Side-chain changes in a minibinder against a Tubby C-terminal domain-containing protein

The target was a Tubby C-terminal domain-containing protein from Viridibacillus.

Target sequence: MYTYSYEIPKQMSMQDRLPLIDENGNVHCYIKKRKPRILTRIVNNLFSFTLNYCFEAVDLNEKNIYRINALKYRFKLDYMLTTPLQKIVLKRVREQLIESKYTWQDSSDTYVFLQHYSAEVRLFKNDEEIATVKLVDTRNSDELDNVIITLLTEDNVNLAGLTAILYLSLYYYNRHDITLLGKSFSLLDF

Starting binder sequence: SMTYDDLISILQTALPIVKAKLAEAKAENARNSTKEIRKLVKALEELKDFFSELLFAYQYVKAQ

The two are predicted to dock like this:
């Protein structure tokens, strides 16, 4: 088993850079928020769908490794994942009210990212559990939550980075930040 | 009013142009890296990424 961690601020700013750290304290990548502010707002206002929030993982040279965007259209909320090789849509599957399940395919492999009510997450590849994510409250402070990613089969820095950015996206959307959800819901209701 | 097909067509025309300009800026940055050239490369990368994301999203939504 191989462990990676990062800390999530309660509210992430454009200047925040969240280091992803291994067991030895080495930083492998940074997770940050990225948003084309002007162009995204113009496009979203002109059309009946929203391409919002871009979280990205960058390497130590500030090169993009992964990017995730929320894609809201026709009463659906999916995520678009950009890797160096391709773009993949993570389809939300709503089977129960108390869980968030996302599925996607990459070549012949099927992935499932499953979050239960307890906030513990399990990542599956072809029905095999390959990673877990646990949220740990490190202090009585409301400013930071500690996220621990455990890789169950092999030490794969890219998988750790991918898992981190997926969890971060779910953390801000699925923990029901009422300000973000409320604004999106209000726009749809009118 | 624009349709998804109109937007896709515009992005399909614009994205190669942005990619070409980015390649030119990267080559100049490799020859003579200045603050201005580095800012240009970053701006073109951001524009390329934005157009690429929009194109994929529109194609995906249209196919649904």
């Amino acid at each position: 088993m191989y462990t990676y961690s990062y800390e999530i601020p309660k509210q992430m700013s454009m200047q925040d850079r969240l280091p992803l750290i291994d067991e030895n304290g080495n930083v492998h990548c940074y997770i940050k928020k990225r948003k084309p502010r002007i162009l995204t707002r113009i496009v979203n206002n002109l059309f009946s769908f929203t391409l919002n929030y871009c979280f990205e993982a960058v390497d130590l040279n500030e090169k993009n490794i992964y990017r995730i965007n929320a894609l809201k259209y026709r009463f659906k909320l999916d995520y678009m994942l950009t890797t160096p090789l391709q773009k993949i849509v993570l389809k939300r599957v709503r089977e129960q009210l108390i869980e968030s399940k996302y599925t996607w395919q990459d070549s012949s492999d099927t992935y499932v990212f499953l979050q239960h009510y307890s906030a513990e997450v399990r990542l599956f590849k072809n029905d095999e559990e390959i990673a877990t994510v646990k949220l740990v409250d490190t202090r009585n402070s409301d400013e930071l939550d500690n996220v621990i990613i455990t890789l169950l089969t092999e030490d794969n820095v890219n998988l750790a980075g991918l898992t981190a950015i997926l969890y971060l996206s779910l953390y801000y959307y699925n923990r029901h930040d009422i300000t973000l959800l409320g604004k999106s819901f209000s726009l749809l209701d009118f | 009013s624009m349709t998804y097909d109109d937007l896709i067509s515009i992005l399909q025309t614009a994205l190669p142009i942005v990619k070409a300009k980015l390649a030119e800026a990267k080559a100049e940055n490799a020859r003579n890296s200045t603050k201005e050239i580095r800012k240009l490369v970053k701006a073109l990368e951001e524009l390329k990424d934005f157009f690429s994301e929009l194109l994929f999203a529109y194609q995906y939504v249209k196919a649904q």

None of these binders was made or assayed, so every structure and outcome is a computed prediction.

1. When it came to the binder change Phe50→Asp, in helix 2, predicted binding got better. The phenylalanine had rested against target Leu39 and Thr40, whereas the aspartate lay against target Arg37 and hydrogen-bonded to target Tyr53. Binder Phe51 and Leu54 took over the contact with Leu39. An acid probably suited the positive charge nearby, and this mutant became the incumbent.

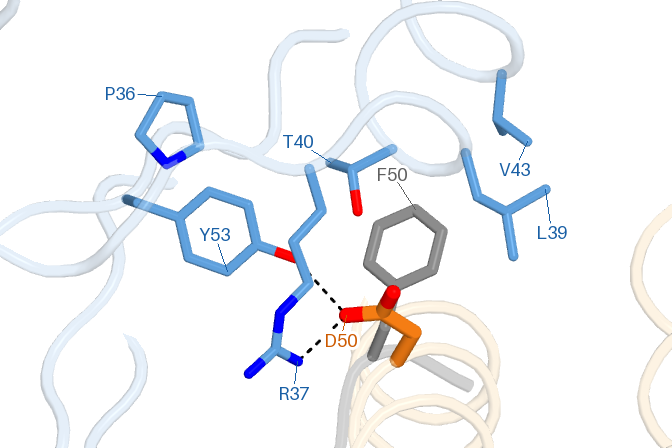
Binder Phe50→Asp, with the old side chain gray, the new one orange, and target residues including Arg37, Leu39, Thr40 and Tyr53 blue. Here and below, any dashes link polar atoms that lie close in one sampled model; a bond that most other predictions lack is treated as absent in the text.

2. Tyr58→Ala, also in helix 2, improved predicted affinity and was carried forward. The tyrosine had touched target Val43, Phe47 and Phe49, while alanine reached only Phe49. However, binder Tyr4 and Leu7 gained contact with Phe49, and Tyr4 hydrogen-bonded to target Ser48. Removing the ring may have let helix 1 settle closer, outweighing losses that included binder Asp50's bond to target Tyr53.

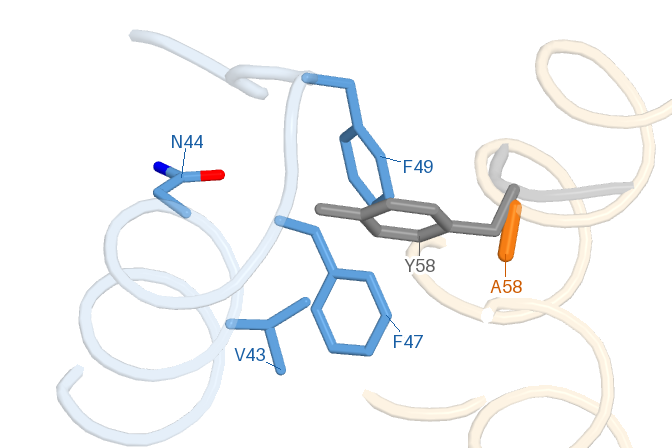
Binder Tyr58→Ala with target Val43, Asn44, Phe47 and Phe49.

3. Here Phe56→Pro was examined, and modelled binding was greatly diminished. In helix 2, the ring had lain against target Met80, Lys87, Ile88 and Val89. Proline retained only Met80 and Lys87, and binder Ser52 lost its hydrogen bond to that lysine. Besides covering less surface, proline lacks a backbone amide hydrogen and may have disturbed the helix.

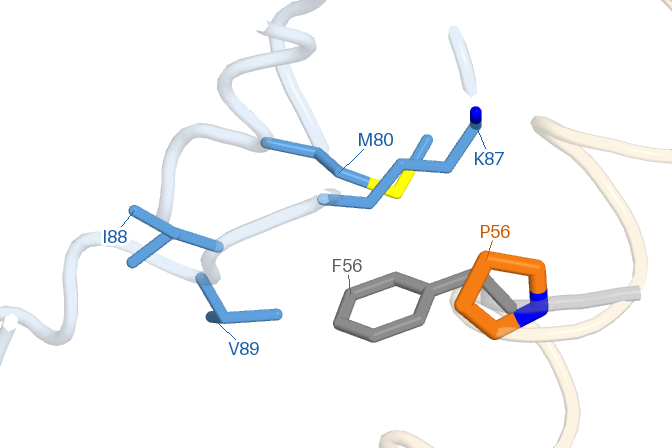
Binder Phe56→Pro with target Met80, Lys87, Ile88 and Val89.

4. If tested, Glu53→Trp was expected to come out far behind the incumbent. This helix 2 glutamate had formed salt bridges with target Arg34 and Arg67. Tryptophan kept the contact with target Met80 and added target Leu51 and Asn69, but a neutral ring apparently could not make up for the lost charge pairing.

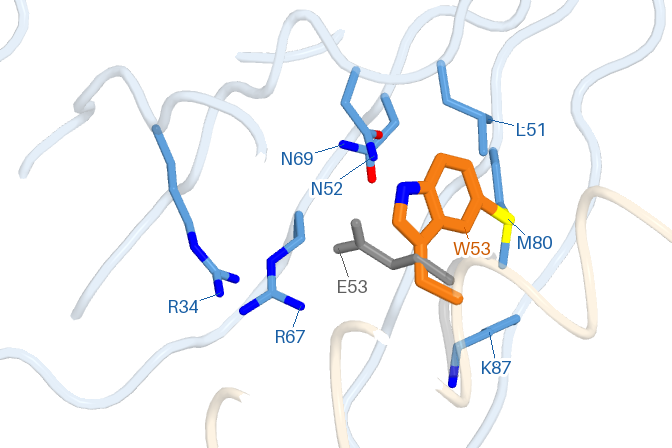
Binder Glu53→Trp with target Arg34, Leu51, Arg67, Asn69 and Met80.

5. The Leu54→Met mutant was predicted to bind worse and was dropped. From helix 2, leucine had reached target Leu39, Thr40, Val43 and Phe49; methionine met only Leu39 and Val43. Both side chains are hydrophobic, so the difference probably lay in shape, with branched leucine filling the site better than a flexible, unbranched chain.

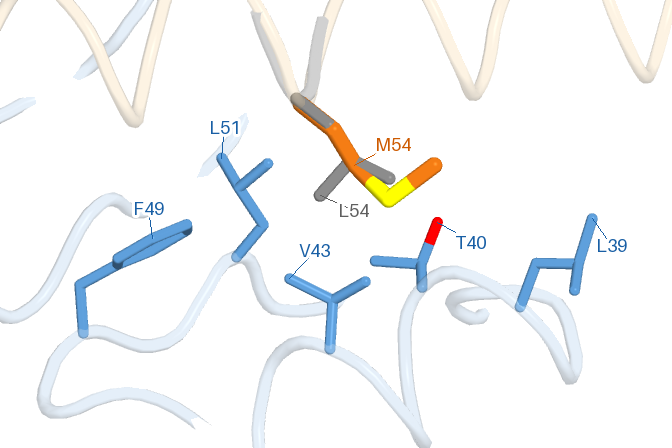
Binder Leu54→Met with target Leu39, Thr40, Val43 and Phe49.

6. Ala57→Trp with Tyr60→Phe gave a much worse predicted binder. In helix 2, tryptophan kept alanine's contact with target Phe49 but exchanged target Leu51 for Leu71. Phenylalanine preserved tyrosine's packing and added target Lys91, but lost the hydrogen bond to target Tyr73. Binder Glu53 also lost its salt bridge to target Arg34. Crowding, the missing hydroxyl or both could have been responsible.

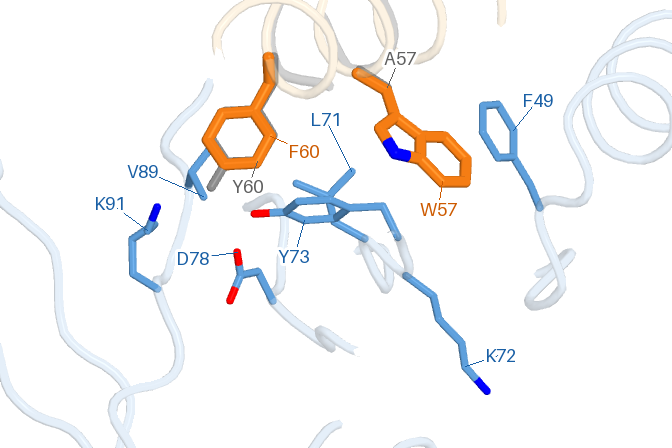
Binder Ala57→Trp and Tyr60→Phe with target Phe49, Leu71, Tyr73, Val89 and Lys91.

7. As for Phe56→Ser, predicted binding got much worse. Serine only grazed target Met80 and Lys87 and no longer reached Ile88 or Val89, and new hydrogen bonds elsewhere did not compensate. Since serine distorts a helix far less than proline, the missing ring was probably a major cost in both mutants.

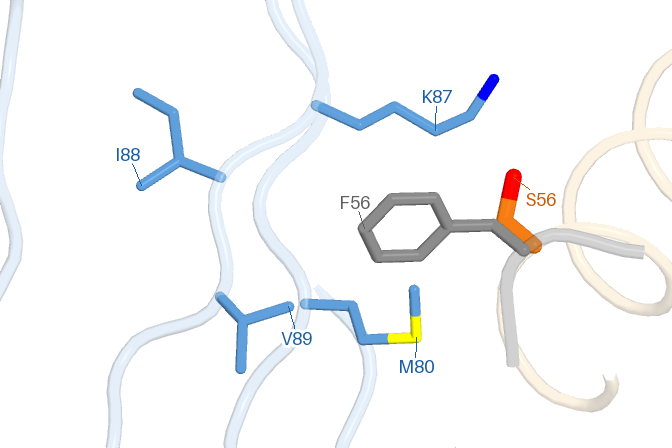
Binder Phe56→Ser with target Met80, Lys87, Ile88 and Val89.

8. Thr3→Leu, in the binder's N-terminal loop, weakened predicted affinity. Threonine had only brushed target Phe47. Leucine settled against that ring, but binder Met2 lost its own contact with it. The new contact thus seemed to displace a more useful one.

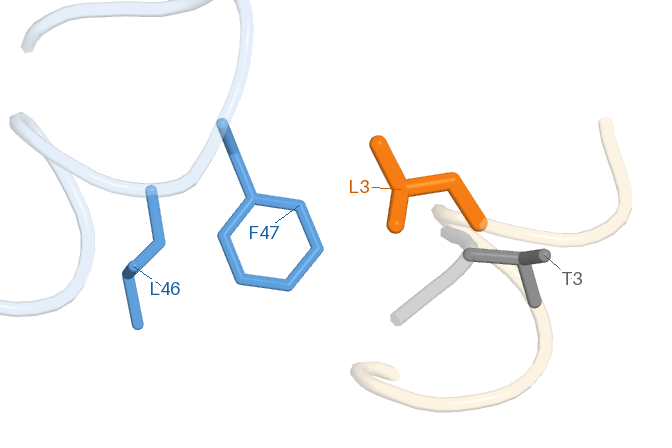
Binder Thr3→Leu with target Leu46 and Phe47.

9. Next Leu7→Val was examined, and it diminished computed binding. From helix 1, leucine had spanned target Val43, Phe47 and Phe49, whereas valine reached only Phe47. Binder Met2 and Leu54 also lost contact with target Phe47 and Phe49, respectively. Valine was probably too short to hold this hydrophobic cluster together.

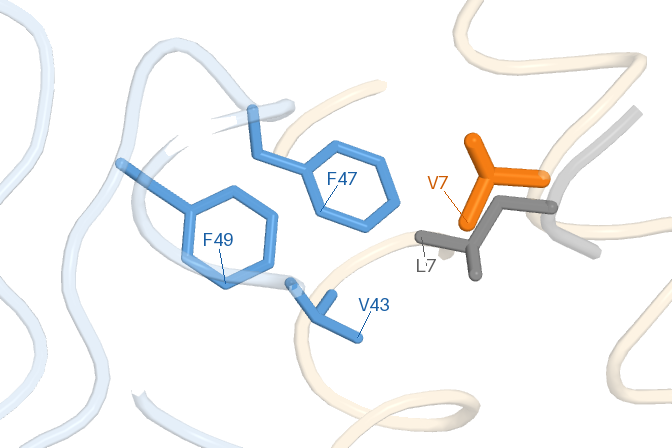
Binder Leu7→Val with target Val43, Phe47 and Phe49.

10. In a test, Leu47→Arg was expected to finish about level with the incumbent. This helix 2 leucine had scarcely met target Leu39, and arginine found no lasting partner on the target. Despite small shifts elsewhere, the position appeared to contribute little, and the change was not kept.

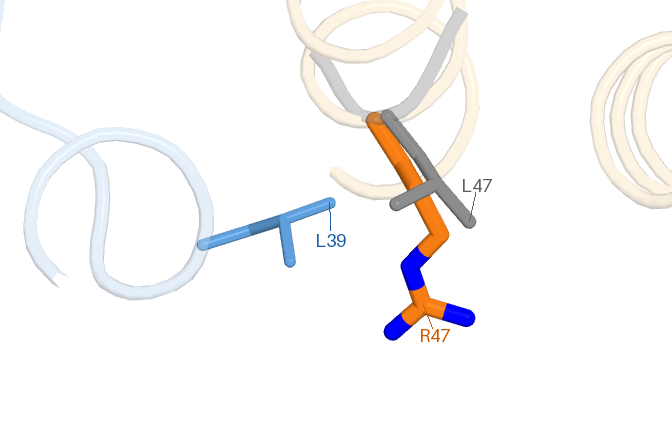
Binder Leu47→Arg with target Leu39.

11. The mutant combining Glu53→Val and Val61→Trp was predicted to bind far worse and was discarded. Valine at 53 touched target Leu51 and Met80 but gave up the salt bridges to target Arg34 and Arg67. Near the end of helix 2, tryptophan kept target Tyr73 but lost target Phe49 and a backbone hydrogen bond to target Arg74. Either change could have done the damage.

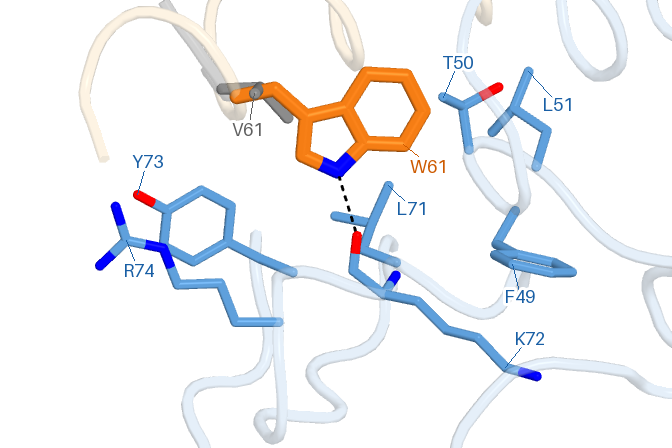
Binder Val61→Trp with target Phe49, Leu71, Tyr73 and Arg74.

12. Phe51→Ile with Glu53→Asp made a better predicted binder, which became the incumbent. In helix 2, isoleucine had less contact with target Leu39 than phenylalanine had. Aspartate stayed against target Met80 and kept the salt bridge to target Arg67, while pairing with target Lys87 in place of Arg34. The shorter acid may have fitted these basic residues well, but neither change was tried alone.

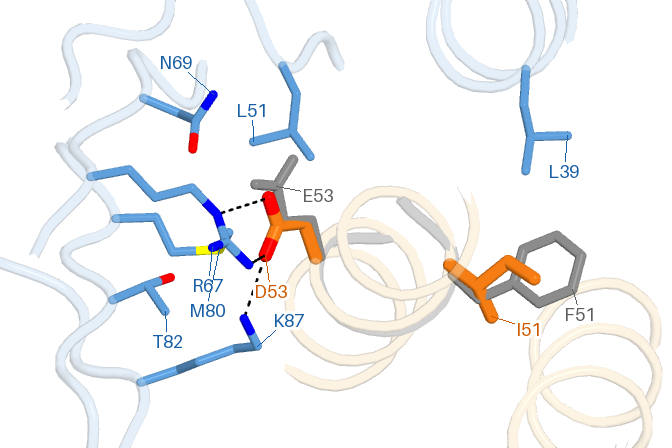
Binder Phe51→Ile and Glu53→Asp with target Leu39, Arg67, Met80 and Lys87.

13. When it came to Asp6→Glu with Glu46→Asp, predicted binding stayed about where it was, and the incumbent stood. Neither acid at position 6, in helix 1, made lasting contact with the target. In helix 2, Asp46 kept glutamate's packing and backbone hydrogen bond with target Arg37 and added a salt bridge. The contacts did not explain why this brought no gain.

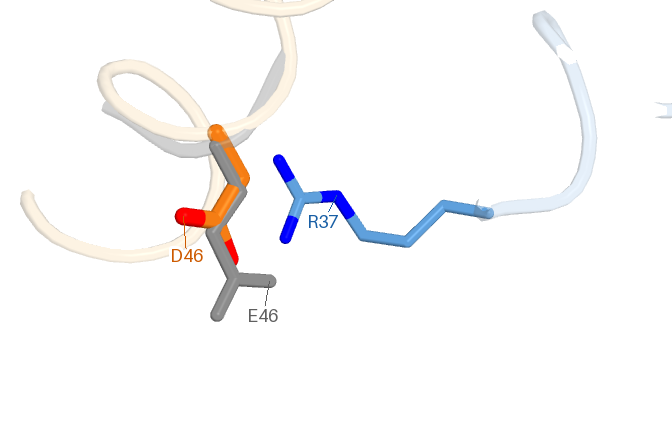
Binder Glu46→Asp with target Arg37.

14. Asp53→Met sharply weakened predicted affinity. Methionine lay against target Leu51 and Met80 but could not replace aspartate's salt bridges to target Arg67 and Lys87. Binder Asp49 also stopped packing against Arg67. As with tryptophan, charge at this position seemed to matter more than added hydrophobic contact.

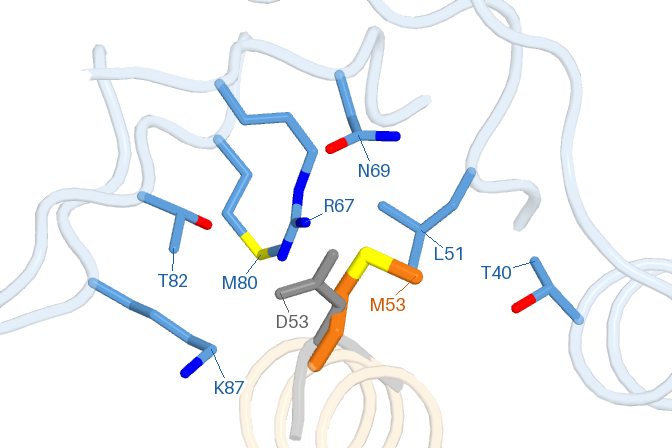
Binder Asp53→Met with target Leu51, Arg67, Met80 and Lys87.

15. Here Ala58→Ile was examined, and modelled binding was diminished. Both side chains touched target Phe49, but with isoleucine, binder Leu7 lost that ring and binder Tyr4 lost its hydrogen bond to target Ser48. These contacts had appeared when alanine replaced tyrosine, again suggesting that bulk at 58 held helix 1 away.

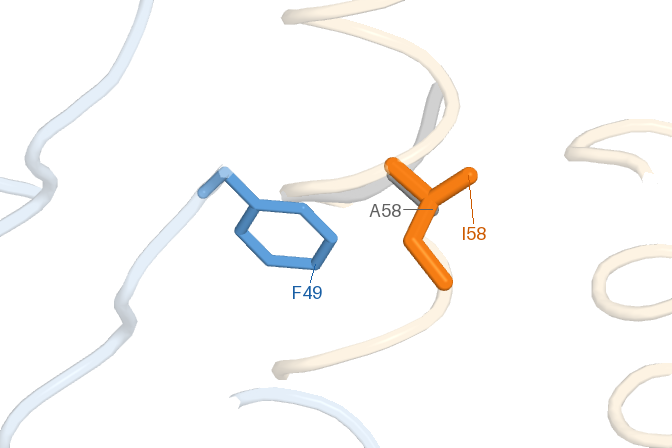
Binder Ala58→Ile with target Phe49.

16. If tested, Met2→Ser with Leu7→Val was expected to trail the incumbent by a wide margin. Serine gave up methionine's contact with target Phe47, and valine again lost target Val43 and Phe49. Leu7→Val alone had cost less, which hinted that Met2 mattered, although that comparison involved an earlier incumbent.

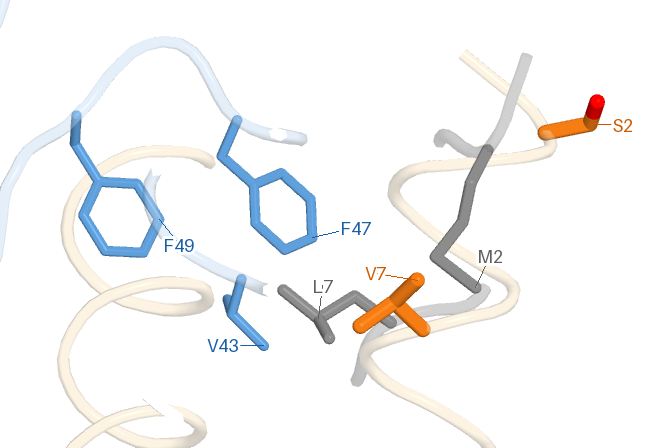
Binder Met2→Ser and Leu7→Val with target Val43, Phe47 and Phe49.

17. The mutant carrying Asp50→Gln and Phe56→Gln was predicted to bind far worse and was dropped. Gln50 traded the salt bridge that aspartate had by then formed with target Arg37 for packing and hydrogen bonds around target Leu39 and Thr40. Gln56 kept target Met80 and Lys87 but lost Val89. Earlier mutants made the missing ring a plausible cause, though the share of each change remained unknown.

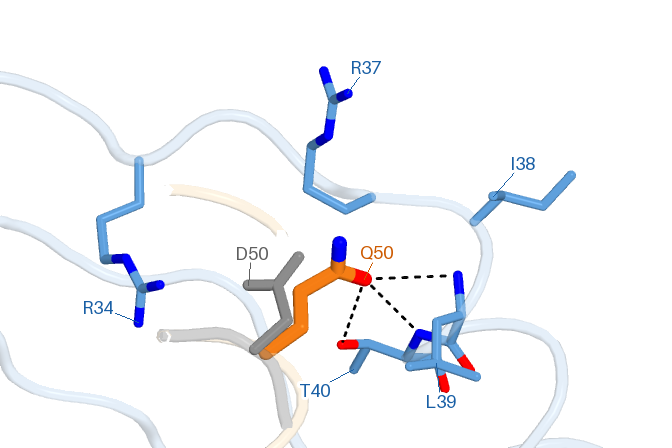
Binder Asp50→Gln with target Arg37, Leu39 and Thr40.

The best design overall was mutant 12, which carried Phe50→Asp, Phe51→Ile, Glu53→Asp and Tyr58→Ala. It was predicted to bind far better than the starting design, and its interface was modelled with confidence.

Final binder sequence: SMTYDDLISILQTALPIVKAKLAEAKAENARNSTKEIRKLVKALEELKDDISDLLFAAQYVKAQ

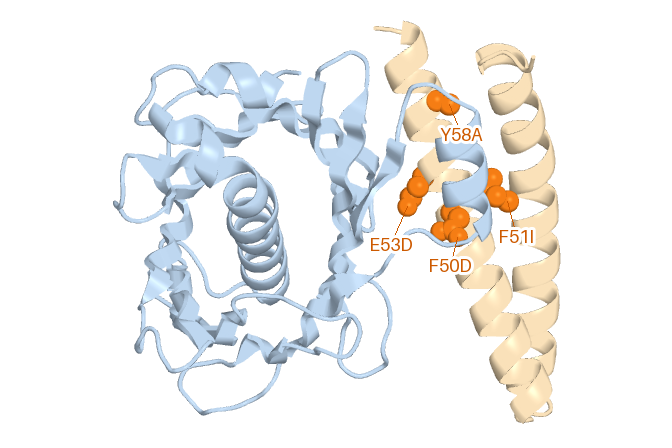
The final complex, with the target pale blue, the binder pale orange and the side chains that differ from the start as orange spheres.

Taken together, the predictions favored acids facing the target's basic side chains. The clearest case was binder position 53, where aspartate or glutamate paired with target Arg67 and another basic residue, and every mutant with an uncharged replacement fared far worse. Aspartate was also preferred to phenylalanine at binder position 50, beside target Arg37.

On the hydrophobic surfaces, the predictions favored particular shapes: binder Phe56 against target Met80, Lys87 and Val89, and binder Leu7 and Leu54 against the patch around target Val43 and Phe49, probably helped by binder Met2 on target Phe47. They disfavored proline or serine at binder position 56, valine at 7, methionine at 54 and leucine at 3.

They also favored a small residue at binder position 58, where alanine outranked tyrosine and isoleucine, apparently by leaving room for its neighbors. Binder Ala57, Tyr60 and Val61 covered the surface from target Phe49 to Tyr73 and seemed worth keeping, although they were changed only in double mutants.